Designing a minibinder against MraZ

A phenylalanine in a loop, flanked by helices rich in nonpolar side chains and arginines, marks this site on the transcriptional regulator MraZ from a Candidatus Manganitrophaceae bacterium. The binder has 65 residues and three helices. All structures and binding effects here come from computation and would need testing in the laboratory.

Target sequence: MFIGQFTHTIDSKGRLSIPVKFREDINSKSKGTVFITTELDPCLVIYTIKEWKTLLERINNFPVMNQGVKAYRRLLFSRATECSLDKQGRILIPQNLREHAGLSGDTYLVGNDNKIEIWYPGKWDASESSAMESMNNIREELAKLGM

Starting binder: PSRADLRDAINIYRFLRRNRDYYRQIPYMDPNDPEYDIWKYFKSMTDEEFDRALKEVLEFIRKFL

Here is the predicted structure of the unmutated complex.
């Protein structure tokens, strides 16, 4: 269970220190190994092995299965990378994932119950505005469809 | 239906809206490119198929509202 927001620094090689509170759960529940992937937001998401399997099962059984859901599932799988904590409690984030999230220097690690989000601070600040815009767009589209 | 399902559906909606035009604008992609499968799905999708896929996701979201 991941709770809290922390600021750490990613180095030029892509090493990011994981907060001690998060490391305890990763070590106890996942033997120091995690999956890192992207989602729609310009951030990275860290899952324990158990939570990764739960996500895959949930998407595989998603109540609506169409070409769009299949494309989303392929994105999650294609970008997923297995990583392990090193002796200093850091993970090495691959360059392609760092580029996707725009990670350099100061980096937010945000607990979200069953996952950890990794954000560039400027993109985190913008994400609340983007999320609210998405819900407004959903409400507008539903209204257009008489739904 | 769970809060996680709603969150997933919203993410899928956002994914569909953000990526439709981006991938459709790419006329060719190397089959060895990591994004080949996702490009192929969007490239082959007609407007009617996209609208149906989006509507189905929106209908699922509506059930939580």
């Amino acid at each position: 269970m991941f709770i809290g927001q922390f600021t750490h620094t990613i180095d030029s090689k892509g090493r990011l220190s994981i907060p001690v509170k998060f490391r305890e759960d990763i070590n106890s529940k996942s033997k120091g190994t995690v999956f890192i992937t992207t989602e729609l937001d310009p951030c990275l998401v860290i899952y324990t092995i158990k939570e990764w399997k739960t996500l895959l099962e949930r998407i595989n059984n998603f109540p609506v299965m169409n070409q769009g859901v299949k494309a989303y599932r392929r994105l999650l799988f294609s970008r997923a990378t297995e990583c392990s904590l090193d002796k200093q409690g850091r993970i090495l984030i691959p360059q392609n994932l760092r580029e996707h999230a725009g990670l350099s220097g100061d980096t937010y690690l945000v607990g979200n119950d069953n996952k950890i989000e990794i954000w560039y601070p400027g993109k985190w600040d913008a994400s609340e505005s983007s999320a609210m815009e998405s819900m407004n767009n959903i409400r507008e589209e539903l209204a257009k469809l008489g739904m | 239906p769970s809060r996680a399902d709603l969150r997933d559906a919203i993410n899928i909606y956002r994914f569909l809206r953000r990526n439709r035009d981006y991938y459709r604008q790419i006329p060719y992609m190397d089959p060895n490119d990591p994004e080949y499968d996702i490009w192929k799905y969007f490239k082959s999708m007609t407007d009617e198929e996209f609208d149906r896929a989006l509507k189905e996701v929106l209908e699922f979201i509506r059930k939580f509202l």

Each candidate mutates the best binder so far, called the parent, and is compared with it.

1. What does tryosine's ring, in place of Asp5 in the binder's first helix, do to binding? This tyrosine mutation is expected to enhance affinity. The aspartate only grazes the target's Arg58 and Phe62, whereas tyrosine rests against both, reaches Pro63 and hydrogen bonds to the backbone of Asn61. A large ring with a polar tip seems to suit a loop that offers both nonpolar surface and backbone groups. Tyr5 is carried forward.

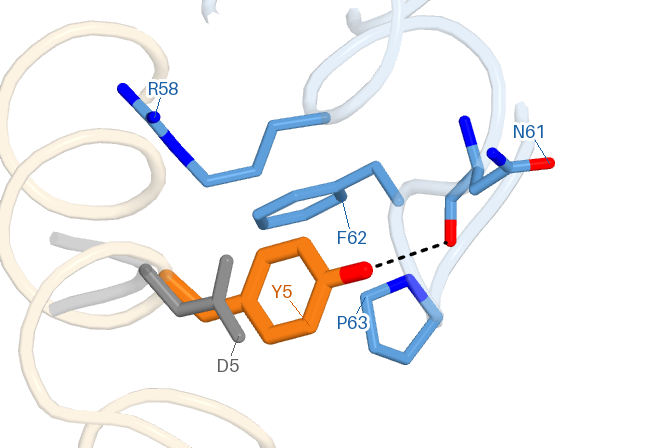
Tyrosine in place of Asp5 beside target Arg58, Asn61, Phe62 and Pro63, with the old side chain gray, the new one orange and the target's residues blue. Each close-up shows one of several predicted models, with close polar atoms joined by dashes; the description keeps to bonds found in a majority of the models.

2. How does the binder fare with leucine in place of Ile12 in the first helix and glutamine in place of Leu65 at its end? It is predicted to bind more weakly. Leu12 meets the same target residues as isoleucine (Phe62, Val69 and Tyr72), but polar Gln65 gives up the contact with the target's Met135. The binder's Tyr5 also loses its hydrogen bond. Either altered shape at 12 or lost nonpolar contact at 65 could be responsible. The parent stays.

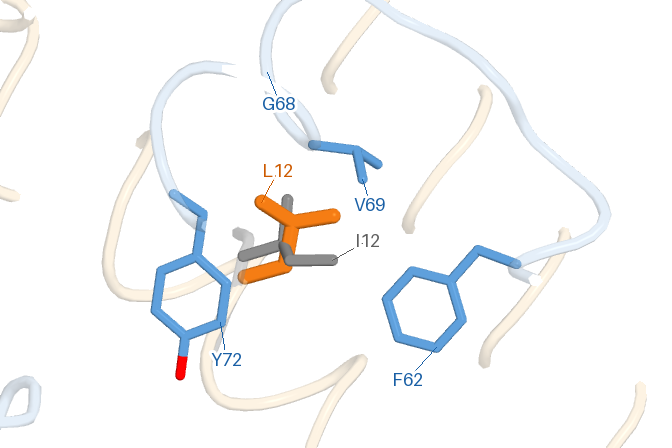
Leucine in place of Ile12, with target Phe62, Gly68, Val69 and Tyr72.

3. What follows from glutamine in place of Ala53, in the third helix? Tighter binding is predicted. Both residues touch the target's Asn66 and hydrogen bond to it through their own backbone. Glutamine also lies against the target's Gln67 and bonds to the backbone of Gly68. The reach of its amide probably outweighs the loss of a salt bridge between binder Asp37 and target Arg74. Gln53 is kept.

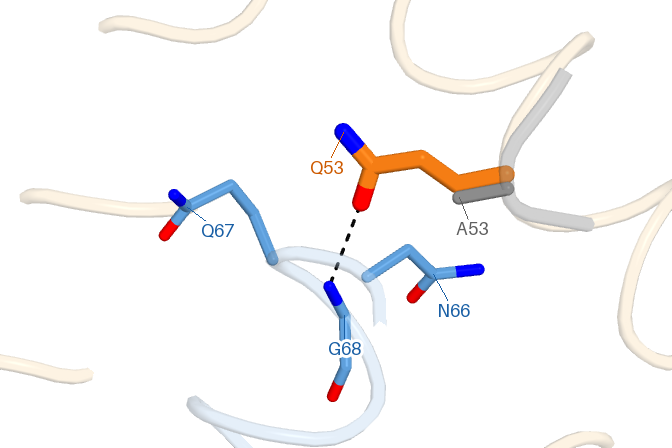
Glutamine in place of Ala53, with target Asn66, Gln67 and Gly68.

4. In the second helix, what is the effect of glutamate in place of Asp37 together with valine in place of Ile38? The pair is expected to enhance affinity. Position 37 stays acidic and still touches the target's Arg74, while position 38 stays branched and nonpolar against Arg74 and Leu75. These unchanged partners do not explain the gain, and neither mutation can be credited alone. Both pass into the new parent.

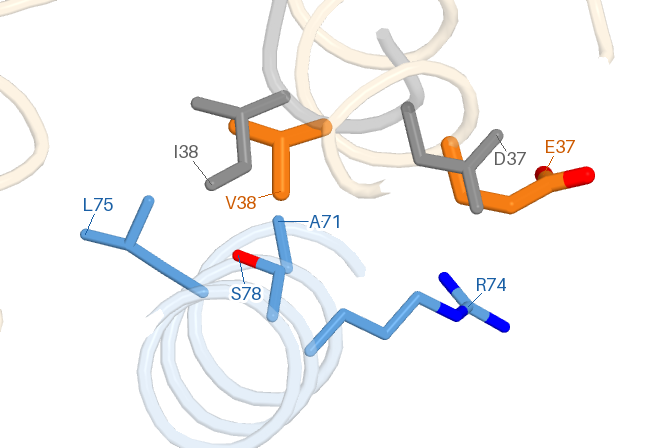
Valine in place of Ile38 and glutamate in place of Asp37, with target Ala71, Arg74, Leu75 and Ser78.

5. What happens with methionine in place of both Ile12 and Arg14 in the first helix? This candidate is predicted to bind much more weakly. Met12 keeps the isoleucine's partners and adds the target's Met65 and Gly68. Met14 still touches the target's Leu40 but loses the salt bridge to Asp41 and the hydrogen bond to Ser134. Removing that charge pairing is a plausible cause, though a flexible chain at 12 may also fit less well. Neither is retained.

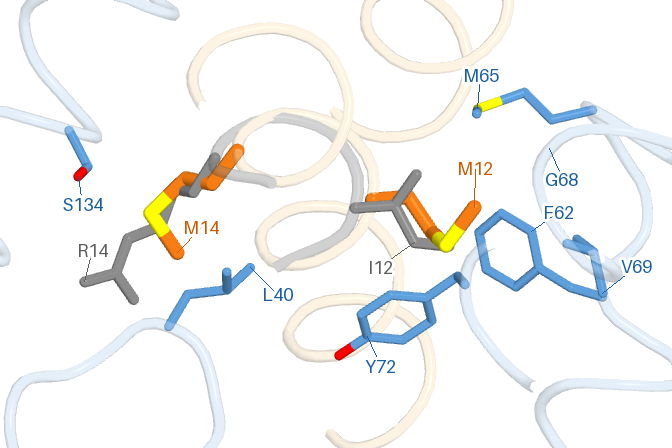
Methionines in place of Ile12 and Arg14, with target residues including Leu40, Phe62, Tyr72 and Ser134.

6. How does alanine in place of Val38 compare? It is expected to reduce affinity. Valine sits against the target's Arg74 and Leu75, while alanine reaches neither and only brushes Ala71. A lone methyl group is probably too small to cover this stretch of target helix, and Val38 remains.

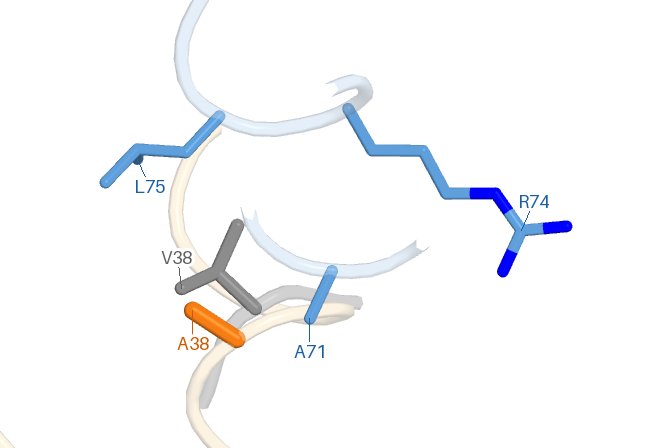
Alanine in place of Val38, with target Ala71, Arg74 and Leu75.

7. What comes of phenylalanine in place of Tyr41, in the second helix? Predicted affinity is essentially unchanged. Either ring lies over the target's Gln67, Gly68 and Ala71, which suggests that the hydroxyl contributes little. New contacts elsewhere, from binder Pro34 to target Ser78 and from binder Gln53 to the backbone of target Gln67, bring no clear benefit. The parent keeps its tyrosine.

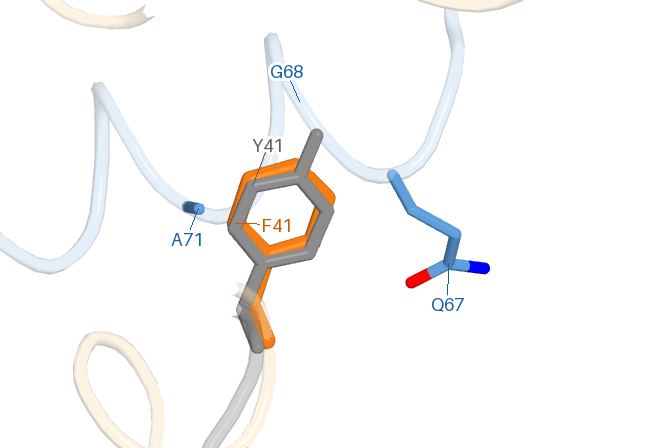
Phenylalanine in place of Tyr41, with target Gln67, Gly68 and Ala71.

8. What about aspartate in place of Tyr5 and alanine in place of Gln53, the starting residues at both positions? Weaker binding is predicted. Asp5 touches only the target's Pro63, giving up Arg58, Phe62 and the hydrogen bond to Asn61. Ala53 holds on to the target's Asn66 but loses Gln67 and Gly68. This agrees with candidates 1 and 3, where each larger residue helps separately, and both larger residues stay.

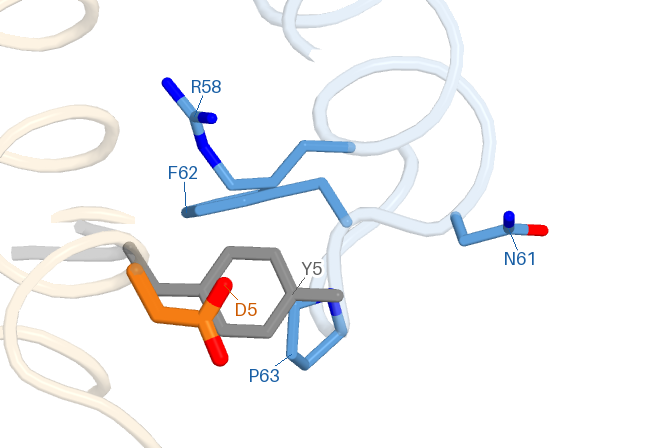
Aspartate in place of Tyr5, with target Arg58, Asn61, Phe62 and Pro63.

9. How does glutamate in place of Arg18, in the first helix, work alongside phenylalanine in place of Tyr41? The candidate is predicted to bind more tightly. Phe41 keeps the tyrosine's contacts and makes no clear difference alone in candidate 7, which points to Glu18 or to the combination. Yet arginine hydrogen bonds to the target's Ser134 and the backbone of Leu40, whereas glutamate hardly reaches Leu40, so the contacts do not account for the gain. Both mutations are carried forward.

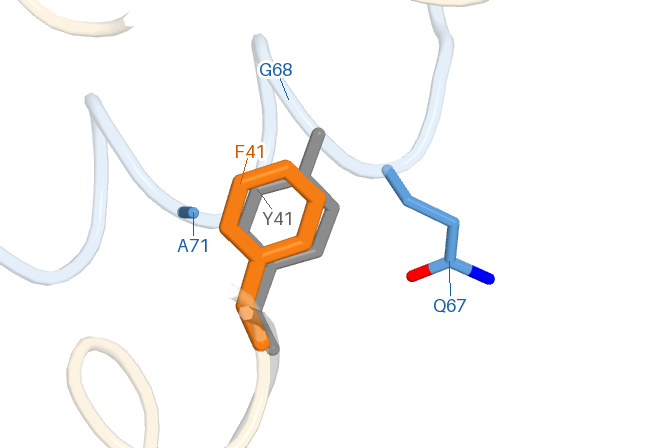
Phenylalanine in place of Tyr41, shown against target Gln67, Gly68 and Ala71.

10. What does lysine in place of the binder's Arg62, in the third helix, do? Affinity is expected to stay about the same. Both side chains rest on the target's Leu142 and Met147, presumably through their hydrocarbon stems, so the form of the charged tip seems to matter little. The parent is unchanged.

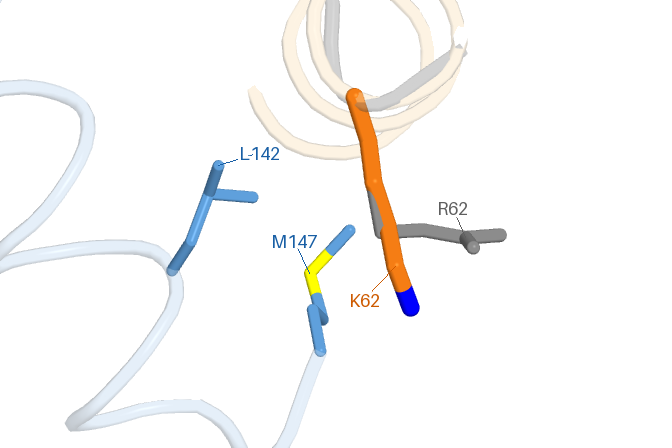
Lysine in place of Arg62, with target Leu142 and Met147.

11. What results from proline in place of Glu35, in the loop before the second helix, with tyrosine in place of Arg62? Together they are expected to reduce affinity. Tyr62 keeps the contacts with the target's Leu142 and Met147. Pro35 cannot form the salt bridge to the target's Arg79, and neighbouring binder Pro34 leaves target Ser78. The loop change is the likelier cause, though it is not tested alone. Both mutations are dropped.

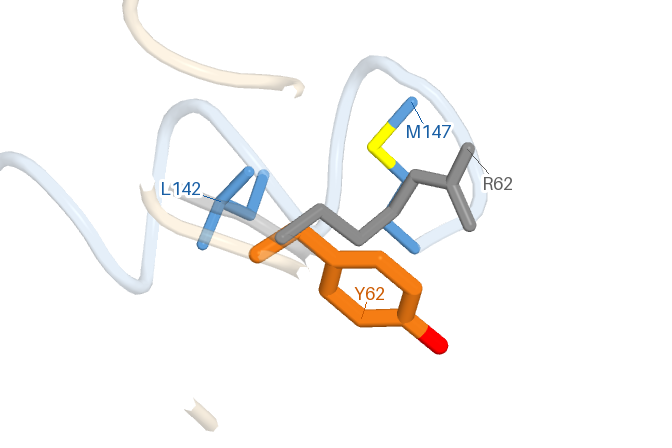
Tyrosine in place of Arg62, with target Leu142 and Met147.

12. How does the binder respond to glutamine in place of Glu35 and glycine in place of Gln53? Much weaker binding is predicted. Neutral Gln35 makes only glancing contact with the target's Arg79, without a salt bridge. Gly53 keeps its backbone bond to the target's Asn66 but has no side chain to reach Gln67 or Gly68, and glycine may also loosen the helix. Both losses could contribute, and the parent stands.

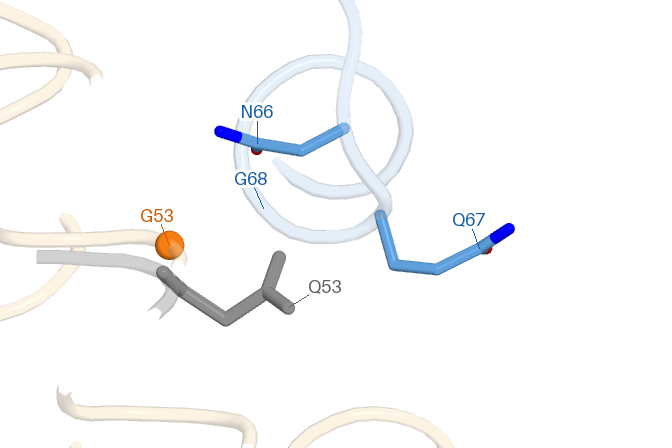
Glycine in place of Gln53, with target Asn66, Gln67 and Gly68.

13. What is the effect of asparagine in place of Leu58, in the third helix, and aspartate in place of the terminal Leu65? The candidate is predicted to bind more weakly. Leu58 rests on the target's Ile138 and Glu141, while Asn58 touches Leu142 instead. Leu65 lies along the target's Arg139 in this parent, but Asp65 makes no lasting contact despite the opposite charges. Short polar groups probably cover this target helix less well than leucines, which both remain.

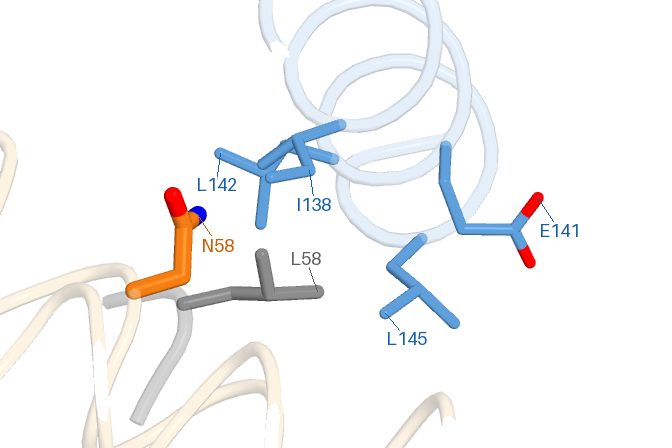
Asparagine in place of Leu58, with target Ile138, Glu141, Leu142 and Leu145.

14. What follows from histidine in place of Asn11, in the first helix, and methionine in place of Glu35? A large reduction in affinity is expected. His11 meets the target's Leu40 and Tyr72, as asparagine does. Met35 lies against the target's Leu75 and Arg79 but forms no salt bridge. That loss recalls candidates 11 and 12, although the bulkier ring at 11 may add a cost that the contacts do not reveal. Neither mutation is adopted.

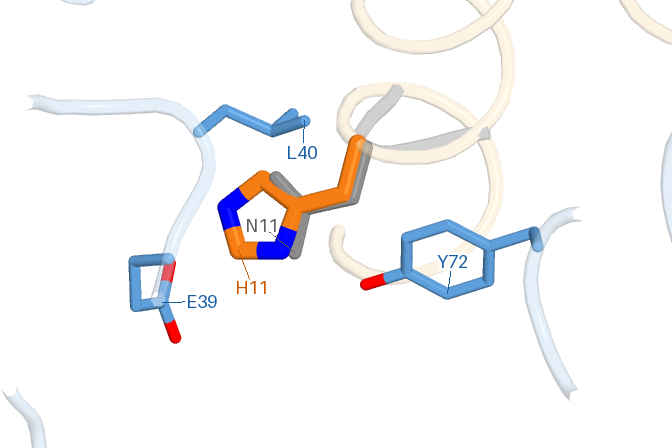
Histidine in place of Asn11, with target Glu39, Leu40 and Tyr72.

15. How do isoleucine in place of Arg14 and arginine in place of Leu58 affect binding? This pair is predicted to bind far more weakly. Ile14 retains the target's Leu40 but loses Ser134 and the salt bridge to Asp41, as methionine does in candidate 5. The binder's new Arg58 trades the target's Ile138 and Glu141 for Leu145, and binder Tyr13 and Ile61 also part from Ile138. Lost charge pairing and poorer nonpolar packing may both count. The parent is retained.

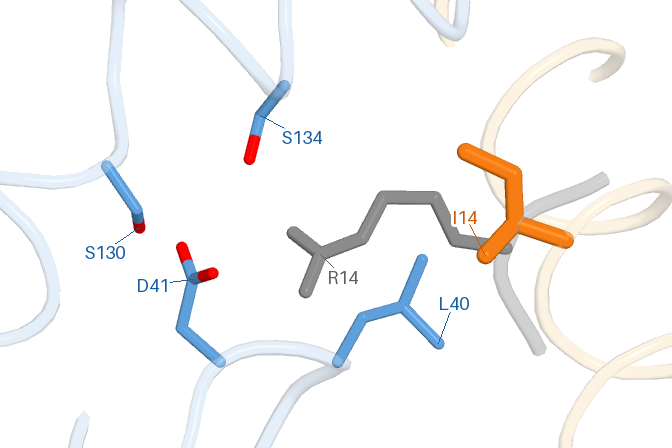
Isoleucine in place of Arg14, with target Leu40, Asp41, Ser130 and Ser134.

16. What happens with threonine in place of Leu54 and leucine in place of Ile61, both in the third helix? Little change in affinity is predicted. Thr54 loses a marginal contact with the target's Glu141, and Leu61 touches the target's Ile138 more lightly than isoleucine does. Binder Tyr13 and Arg17 lose their polar links to target Glu141, while binder Glu18 gains a hydrogen bond to target Ser134. These shifts may be minor or may offset each other. The parent stays.

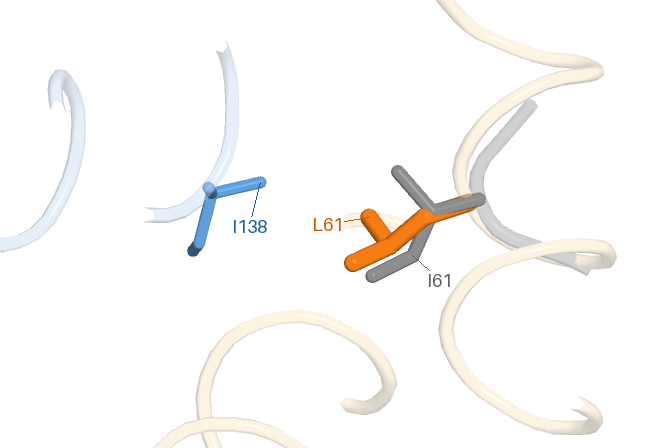
Leucine in place of Ile61, with target Ile138.

The best design is candidate 9, which differs from the start at Tyr5, Glu18, Glu37, Val38, Phe41 and Gln53. It is predicted to bind much more tightly than the starting binder, and its interface is modelled with confidence.

Final binder: PSRAYLRDAINIYRFLRENRDYYRQIPYMDPNDPEYEVWKFFKSMTDEEFDRQLKEVLEFIRKFL

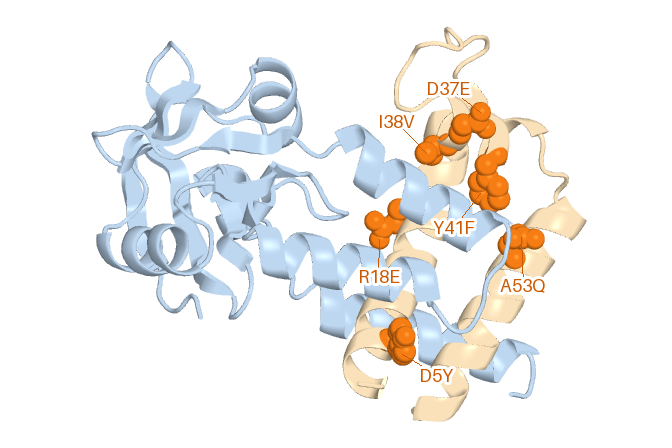
The whole final complex, with the target pale blue, the binder pale orange and the side chains that differ from the start as orange spheres.

The predictions favor covering the target's Phe62 loop while bonding to its backbone. Tyrosine at binder position 5 and glutamine at 53 have the clearest support, since each helps on its own. Around them, the modelled interface uses binder Ile12, Phe15 and Phe60 against target Phe62, Tyr72 and their neighbours. Position 38 appears to need a nonpolar side chain larger than alanine against target Leu75, and either phenylalanine or tyrosine serves at 41. Position 62 accepts arginine or lysine.

The predictions also favor keeping binder Arg14 opposite target Asp41, binder Glu35 opposite target Arg79, and leucines at 58 and 65 along the target's last helix. Every replacement at these positions is predicted to weaken binding, though always alongside a second mutation. Glutamates at 18 and 37 belong to the best design, but their roles are unexplained. On this evidence, the changes to avoid are neutralizing those two salt bridges, making the leucines polar, and shrinking the side chains at 5, 38 and 53 to ones that no longer reach their partners.